User: The target is a bacterial YbgC/FadM family acyl-CoA thioesterase.

Target sequence: MDVRIYYEDTDAAGVVYHASYLKFFERARTEYFRERGLGVAELATAGFVFPVIRMEIDFKASALHDDLLSIVTRPERVGGASFIVRQQAVRPSDGRVLAEAVVTLACISPERRARRLPDEVRRVLEEGAVQGQ

Starting binder sequence: GEDEELKEQLKRIRALLSAALRNGYERLRIIFDYDDGGSEPYSIEFEVRLKDGERKKEKFEFKNRDDFDEALNVLSFFRS

Advisor: All structures and binding effects discussed here are predicted by computation, not measured.

User: What does D33Y/S76L do to the binder?

Advisor: D33, on strand 1, forms a salt bridge with target R54, while S76, on helix 2, grazes target Y17 and A19. The calculation favors the variant, which becomes the working design. Y33 only brushes target I53 and R54, but L76 rests against A19. Added nonpolar contact may outweigh the lost salt bridge, though neither mutation can be credited alone.

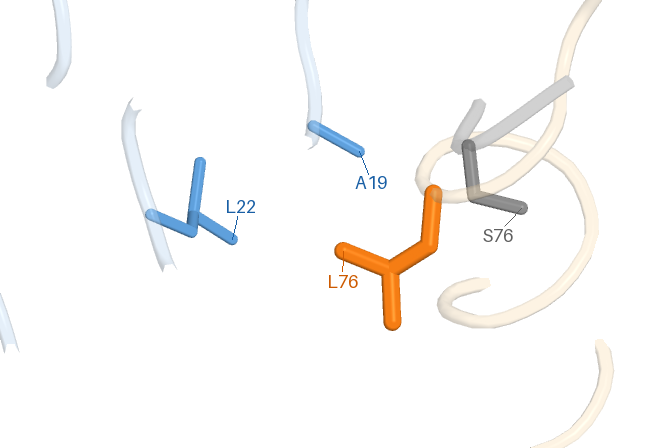
S76L beside target A19 and L22, with the old side chain gray, the new one orange and target residues blue. Here and below, any dashes link polar atoms that lie close in one sampled model; the discussion ignores those that don't recur across predictions.

User: What about I30T?

Advisor: I30, on strand 1, makes a backbone hydrogen bond with target I57 and lies against target F59. Threonine is strongly disfavored. No reliable binding pose emerges, suggesting that the pairing of binder and target strands needs a hydrophobic side chain here.

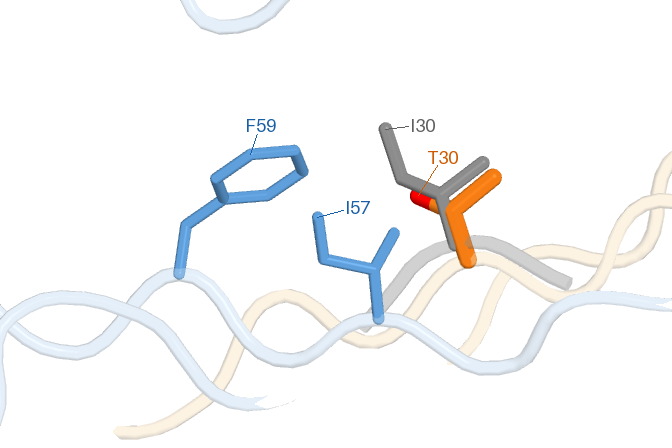
I30T with target I57 and F59.

User: And F32Y, further along that strand?

Advisor: F32 contacts target M55 and pairs with its backbone. The calculation weighs heavily against tyrosine. Y32 keeps both interactions, although binder D35 loses its contact with target I53. The contacts explain little, but the added hydroxyl may be poorly accommodated in nonpolar surroundings.

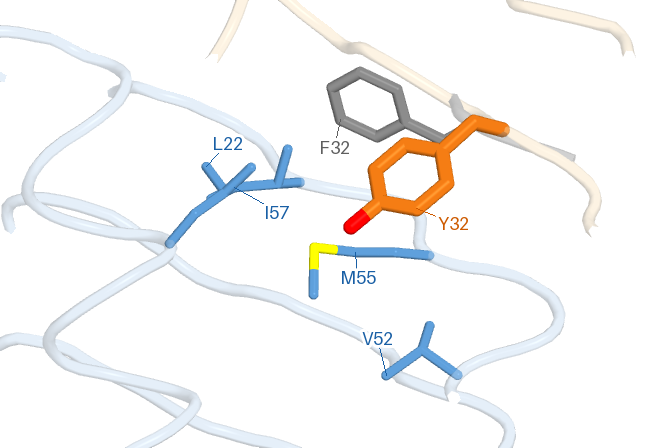
F32Y among target L22, V52, M55 and I57.

User: How does Y34E/F77V fare?

Advisor: Y34, in the loop after strand 1, sits against target V52 and I53 and bonds to the I53 backbone. F77, on helix 2, skims target K23. This variant is strongly disfavored. E34 forms a salt bridge with target R112, V77 has no lasting contact, and the pose shifts: binder L28 and I30 now pair with target I57 and M55 instead of F59 and I57. Losing the ring at 34 may let the strand slip, though F77V could contribute.

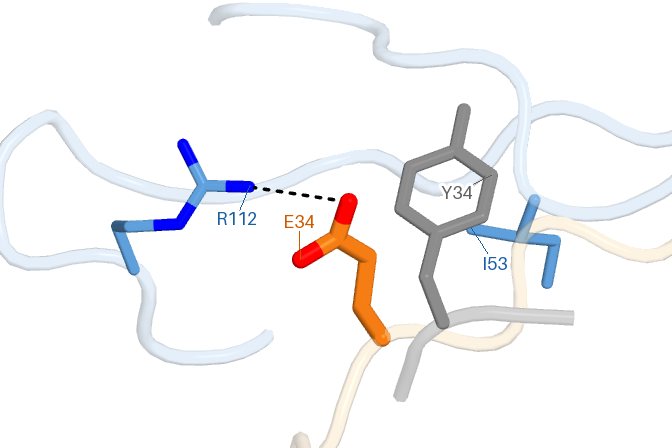
Y34E with target I53 and R112, the old binder superimposed on the new pose.

User: What happens with Y34P/D69N?

Advisor: Y34 has those same contacts with target V52 and I53, while D69, on helix 2, has no stable target partner. The calculation disfavors the pair. P34 still touches both residues but loses the backbone hydrogen bond, and N69 remains unengaged. Proline has no amide hydrogen and restricts the backbone, which plausibly disrupts the end of the strand pairing.

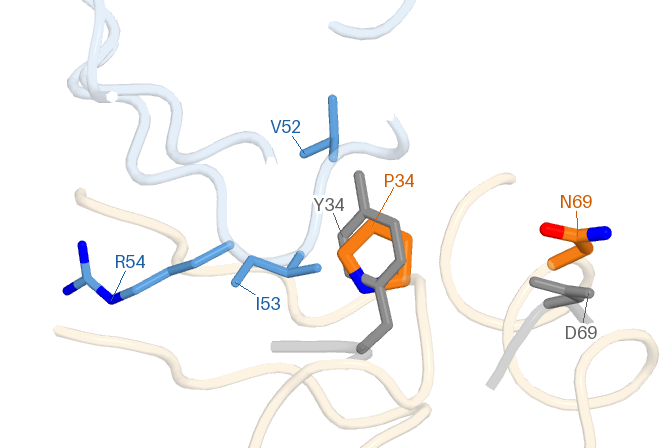
Y34P/D69N with target V52, I53 and R54.

User: And Y34W/L75M?

Advisor: Besides replacing the tyrosine against target V52 and I53, this changes a helix 2 leucine that lightly touches target A19. The calculation is about neutral, so the working design stays. W34 keeps the backbone pairing, contacts target V52 and M55, and adds a hydrogen bond to the V52 backbone, while M75 only grazes A19. Either both mutations matter little or their effects cancel.

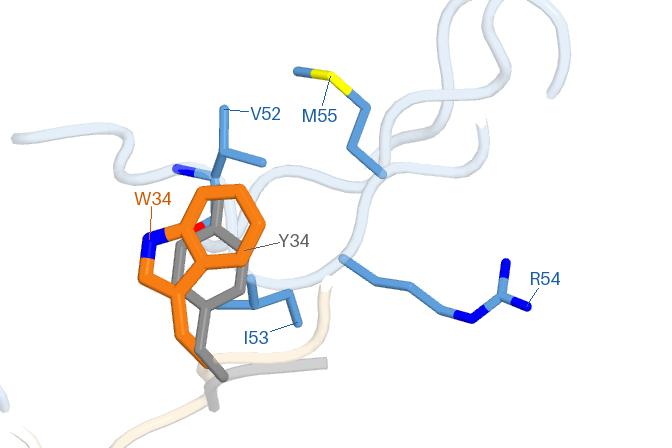
Y34W with target V52, I53, R54 and M55.

User: What does I31L/F32Y give?

Advisor: On strand 1, I31 contacts target E56 and F32 contacts target M55. The combination is strongly disfavored. L31 additionally reaches target R54 and Y32 reaches L22, while binder D35 again leaves target I53. Since F32Y alone fares similarly, tyrosine is the likely cause, and the extra contacts do not compensate.

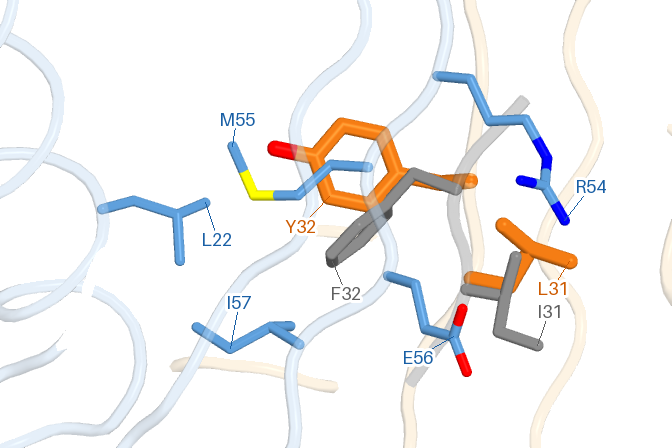
I31L/F32Y with target L22, R54, M55, E56 and I57.

User: How about D35M?

Advisor: D35 is a loop residue lying against target I53. Methionine is disfavored by the calculation. M35 holds no steady contact, although binder I31 gains one with target R54. A long, flexible side chain may suit this loop less well than aspartate.

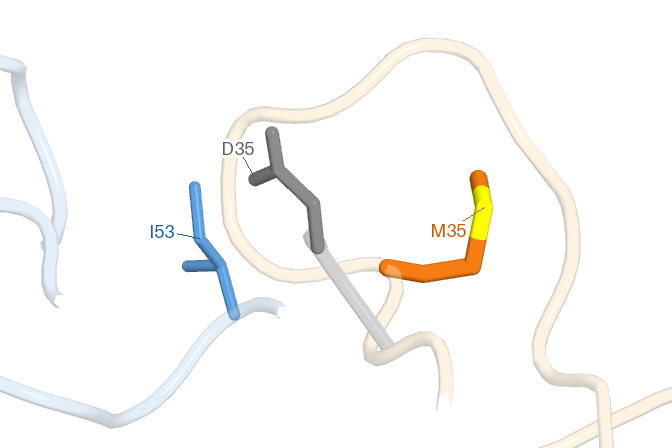
D35M with target I53.

User: What comes of L21M/R27H?

Advisor: L21, on helix 1, brushes target H18, and R27, on strand 1, forms a salt bridge with target D58. The prediction is essentially unchanged, and neither mutation is kept. M21 settles against H18 and binder Y25 gains target F59, but H27 scarcely reaches D58. New packing may roughly offset the lost charge pair.

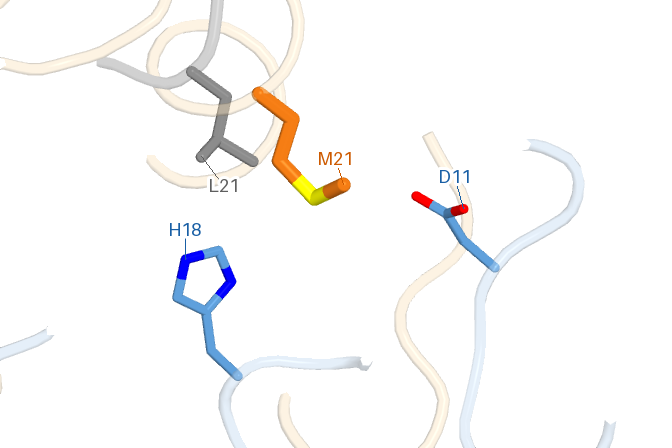
L21M with target D11 and H18.

User: And D35Y?

Advisor: This again replaces the loop aspartate beside target I53. The calculation disfavors it. Y35 retains that contact, and binder I31 and F32 gain target R54 and I57 respectively, so the contacts do not account for the decline.

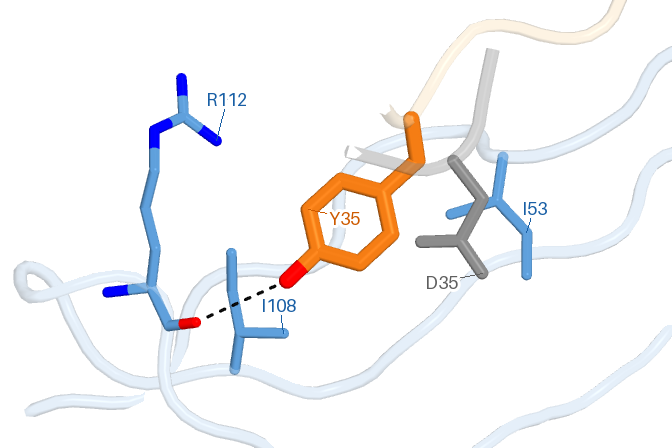
D35Y with target I53, I108 and R112.

User: What does L75M do alone?

Advisor: L75 makes only glancing contact with target A19 from helix 2. The mutation is strongly disfavored. M75 grazes target H18 instead, and binder Y34 loses target V52, while I31 gains R54. These modest changes hardly explain so large a penalty, but the result suggests that Y34W compensates for L75M when the two are combined.

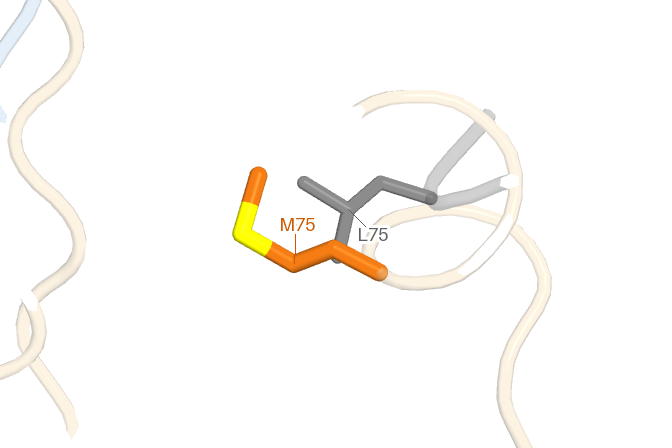
L75M, with no target residue close enough to be drawn.

User: What about D35N?

Advisor: The loop aspartate touching target I53 becomes a neutral amide of similar size. The calculation comes down heavily against it. N35 has no persistent target contact, though binder F32 regains target I57. With methionine and tyrosine also disfavored, the carboxylate itself may matter, perhaps through loop shape or longer-range electrostatics.

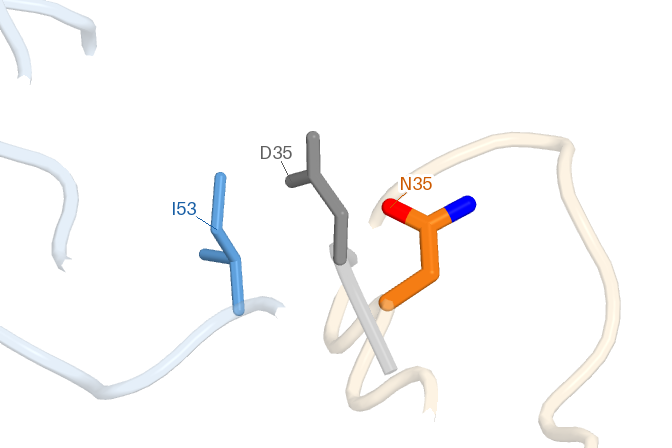
D35N with target I53.

User: How does R27L/F32L turn out?

Advisor: On strand 1, R27 pairs its charge with target D58, and F32 lies against target M55. The variant is favored and becomes the working design. L27 nestles against target H18 and F59, while L32 preserves the M55 contact and backbone bond. Binder L21, L75 and L76 gain contacts with target Y17, A19 and K23 respectively, whereas binder L28, D35 and D36 lose side-chain contacts with F59, I53 and R112. Better nonpolar fit may outweigh the lost salt bridges, but the two mutations' shares cannot be separated.

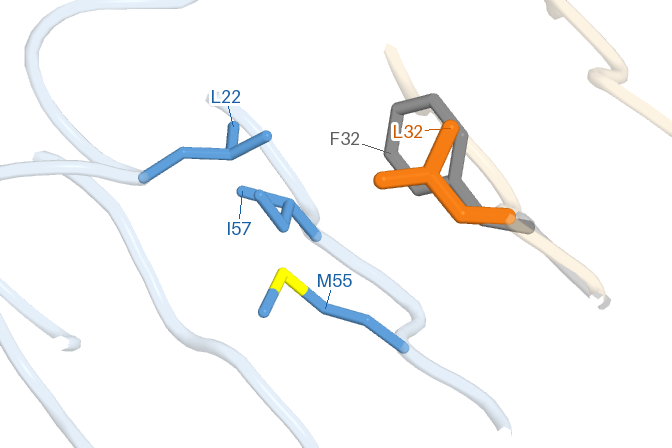
F32L with target L22, M55 and I57.

User: What does I30D do to that design?

Advisor: I30 still pairs with the backbone of target I57 and leans on target F59. Aspartate is strongly disfavored. As with threonine, the binder cannot be placed with confidence, probably because a polar group, now charged, is costly to bury against this hydrophobic patch.

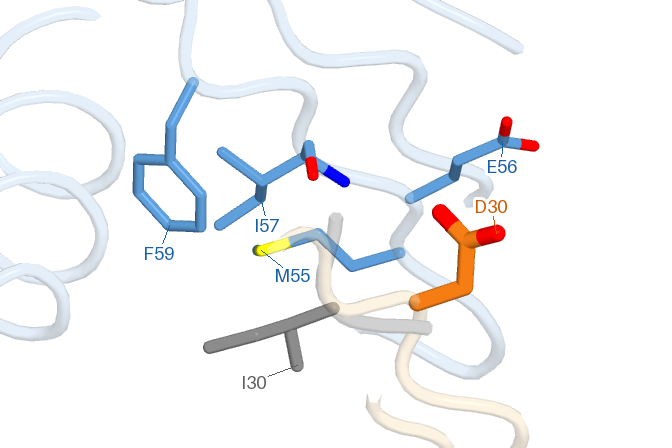
I30D overlaid on the earlier design's pose, with target M55, E56, I57 and F59.

User: And R65Y/L76P?

Advisor: Both sit on helix 2, with R65 near the like charge of target R112, and L76 touching target L22 and making a backbone hydrogen bond to K23. The calculation disfavors this pair by a wide margin. Neither new residue holds a contact, the pose moves, and binder L21, L75 and F78 lose their hold on target Y17 and A19. Proline probably distorts the helix, overwhelming any relief of charge repulsion.

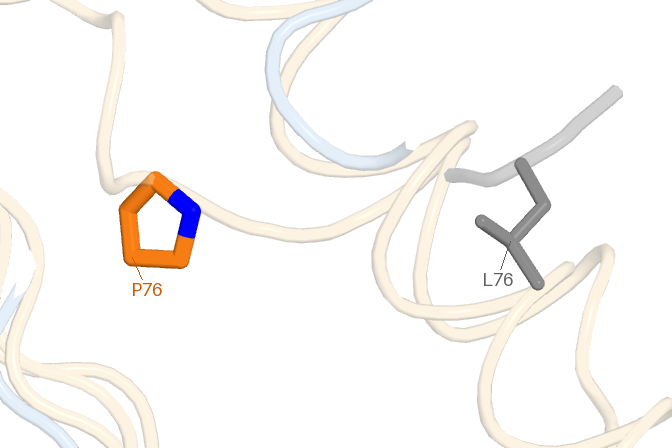
L76P, with the old binder laid onto the new pose and no target residue near enough to draw.

User: What about Y34W by itself?

Advisor: Loop residue Y34 still contacts target V52 and I53 and bonds to the I53 backbone. Tryptophan is favored by the calculation and joins the working design. W34 retains those interactions, extends to target R54 and M55, and hydrogen bonds to the V52 backbone. Binder D35 recovers target I53, and D36 its salt bridge with R112. The indole likely helps by offering a broader surface together with a hydrogen bond donor.

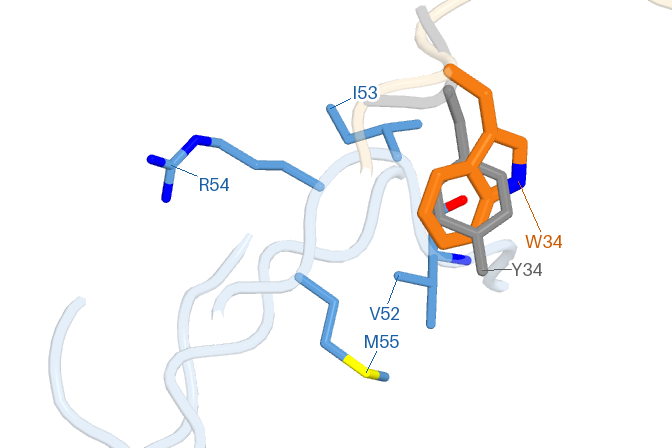
Y34W alongside target V52, I53, R54 and M55.

User: What is the effect of L32V/L76E?

Advisor: L32, on strand 1, meets target M55, and L76, on helix 2, meets target L22. The variant is heavily disfavored. V32 keeps only the backbone bond, and E76 trades L22 for a salt bridge with target K23. Binder W34 also loses M55, and D35 loses I53. Both mutations remove hydrophobic contact, which the new charge pair apparently cannot replace, though either could dominate.

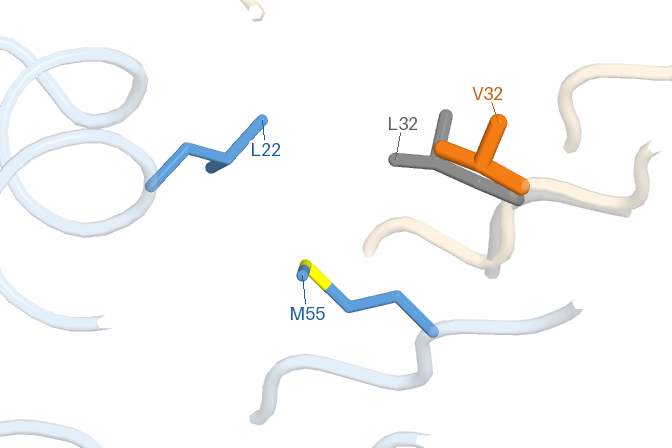
L32V with target L22 and M55.

User: And L28Q/R29G?

Advisor: On strand 1, L28 pairs with the backbone of target F59, and R29 forms salt bridges with target E56 and D58. The calculation strongly disfavors the change. Q28 keeps the backbone bond, but G29 merely skims target I57, D58 and F59. Lost salt bridges and glycine's flexibility are plausible causes, although L28Q may add to the cost.

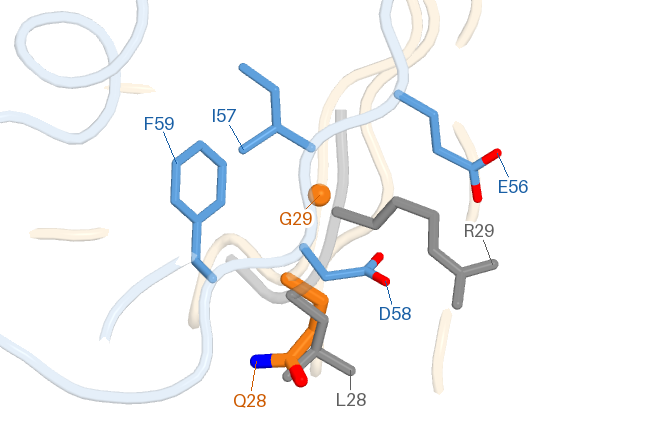
L28Q/R29G with target E56, I57, D58 and F59.

User: Which design comes out best overall?

Advisor: The one carrying R27L/F32L/D33Y/Y34W/S76L, which is strongly favored over the start and has a confidently predicted interface.

Final sequence: GEDEELKEQLKRIRALLSAALRNGYELLRIILYWDDGGSEPYSIEFEVRLKDGERKKEKFEFKNRDDFDEALNVLLFFRS

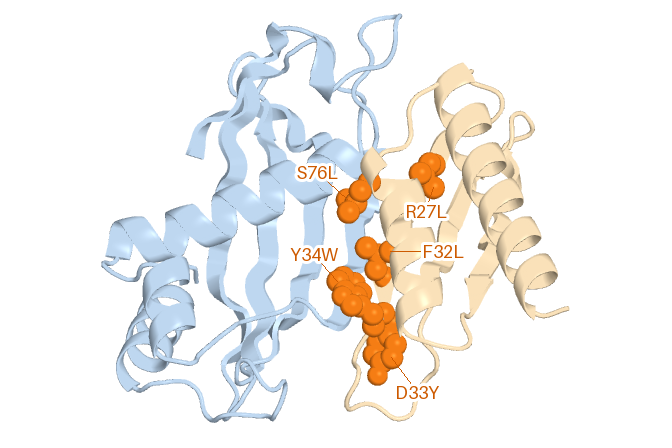
The whole final complex, with the target pale blue, the binder pale orange and side chains that differ from the start as orange spheres.

User: What does this target want from a binder?

Advisor: The predictions favor a strand whose backbone at binder positions 28, 30, 32 and 34 pairs with target F59, I57, M55 and I53. Along it they prefer hydrophobic isoleucine at 30 and a broad tryptophan at 34, followed by aspartate at 35, each supported by single mutations. Leucine is likewise preferred to methionine at 75, beside target A19.

Paired mutations suggest leucines at binder 27, 32 and 76, covering target H18 and F59, M55, and L22 respectively, and a positive arginine at 29 facing target E56 and D58.

The predictions argue against polar residues at binder 30, tyrosine at 32 and replacing D35. With less certainty about the individual mutations, they also discourage proline at 34 or 76, glycine at 29, and trading hydrophobic contact at 34 or 76 for a salt bridge.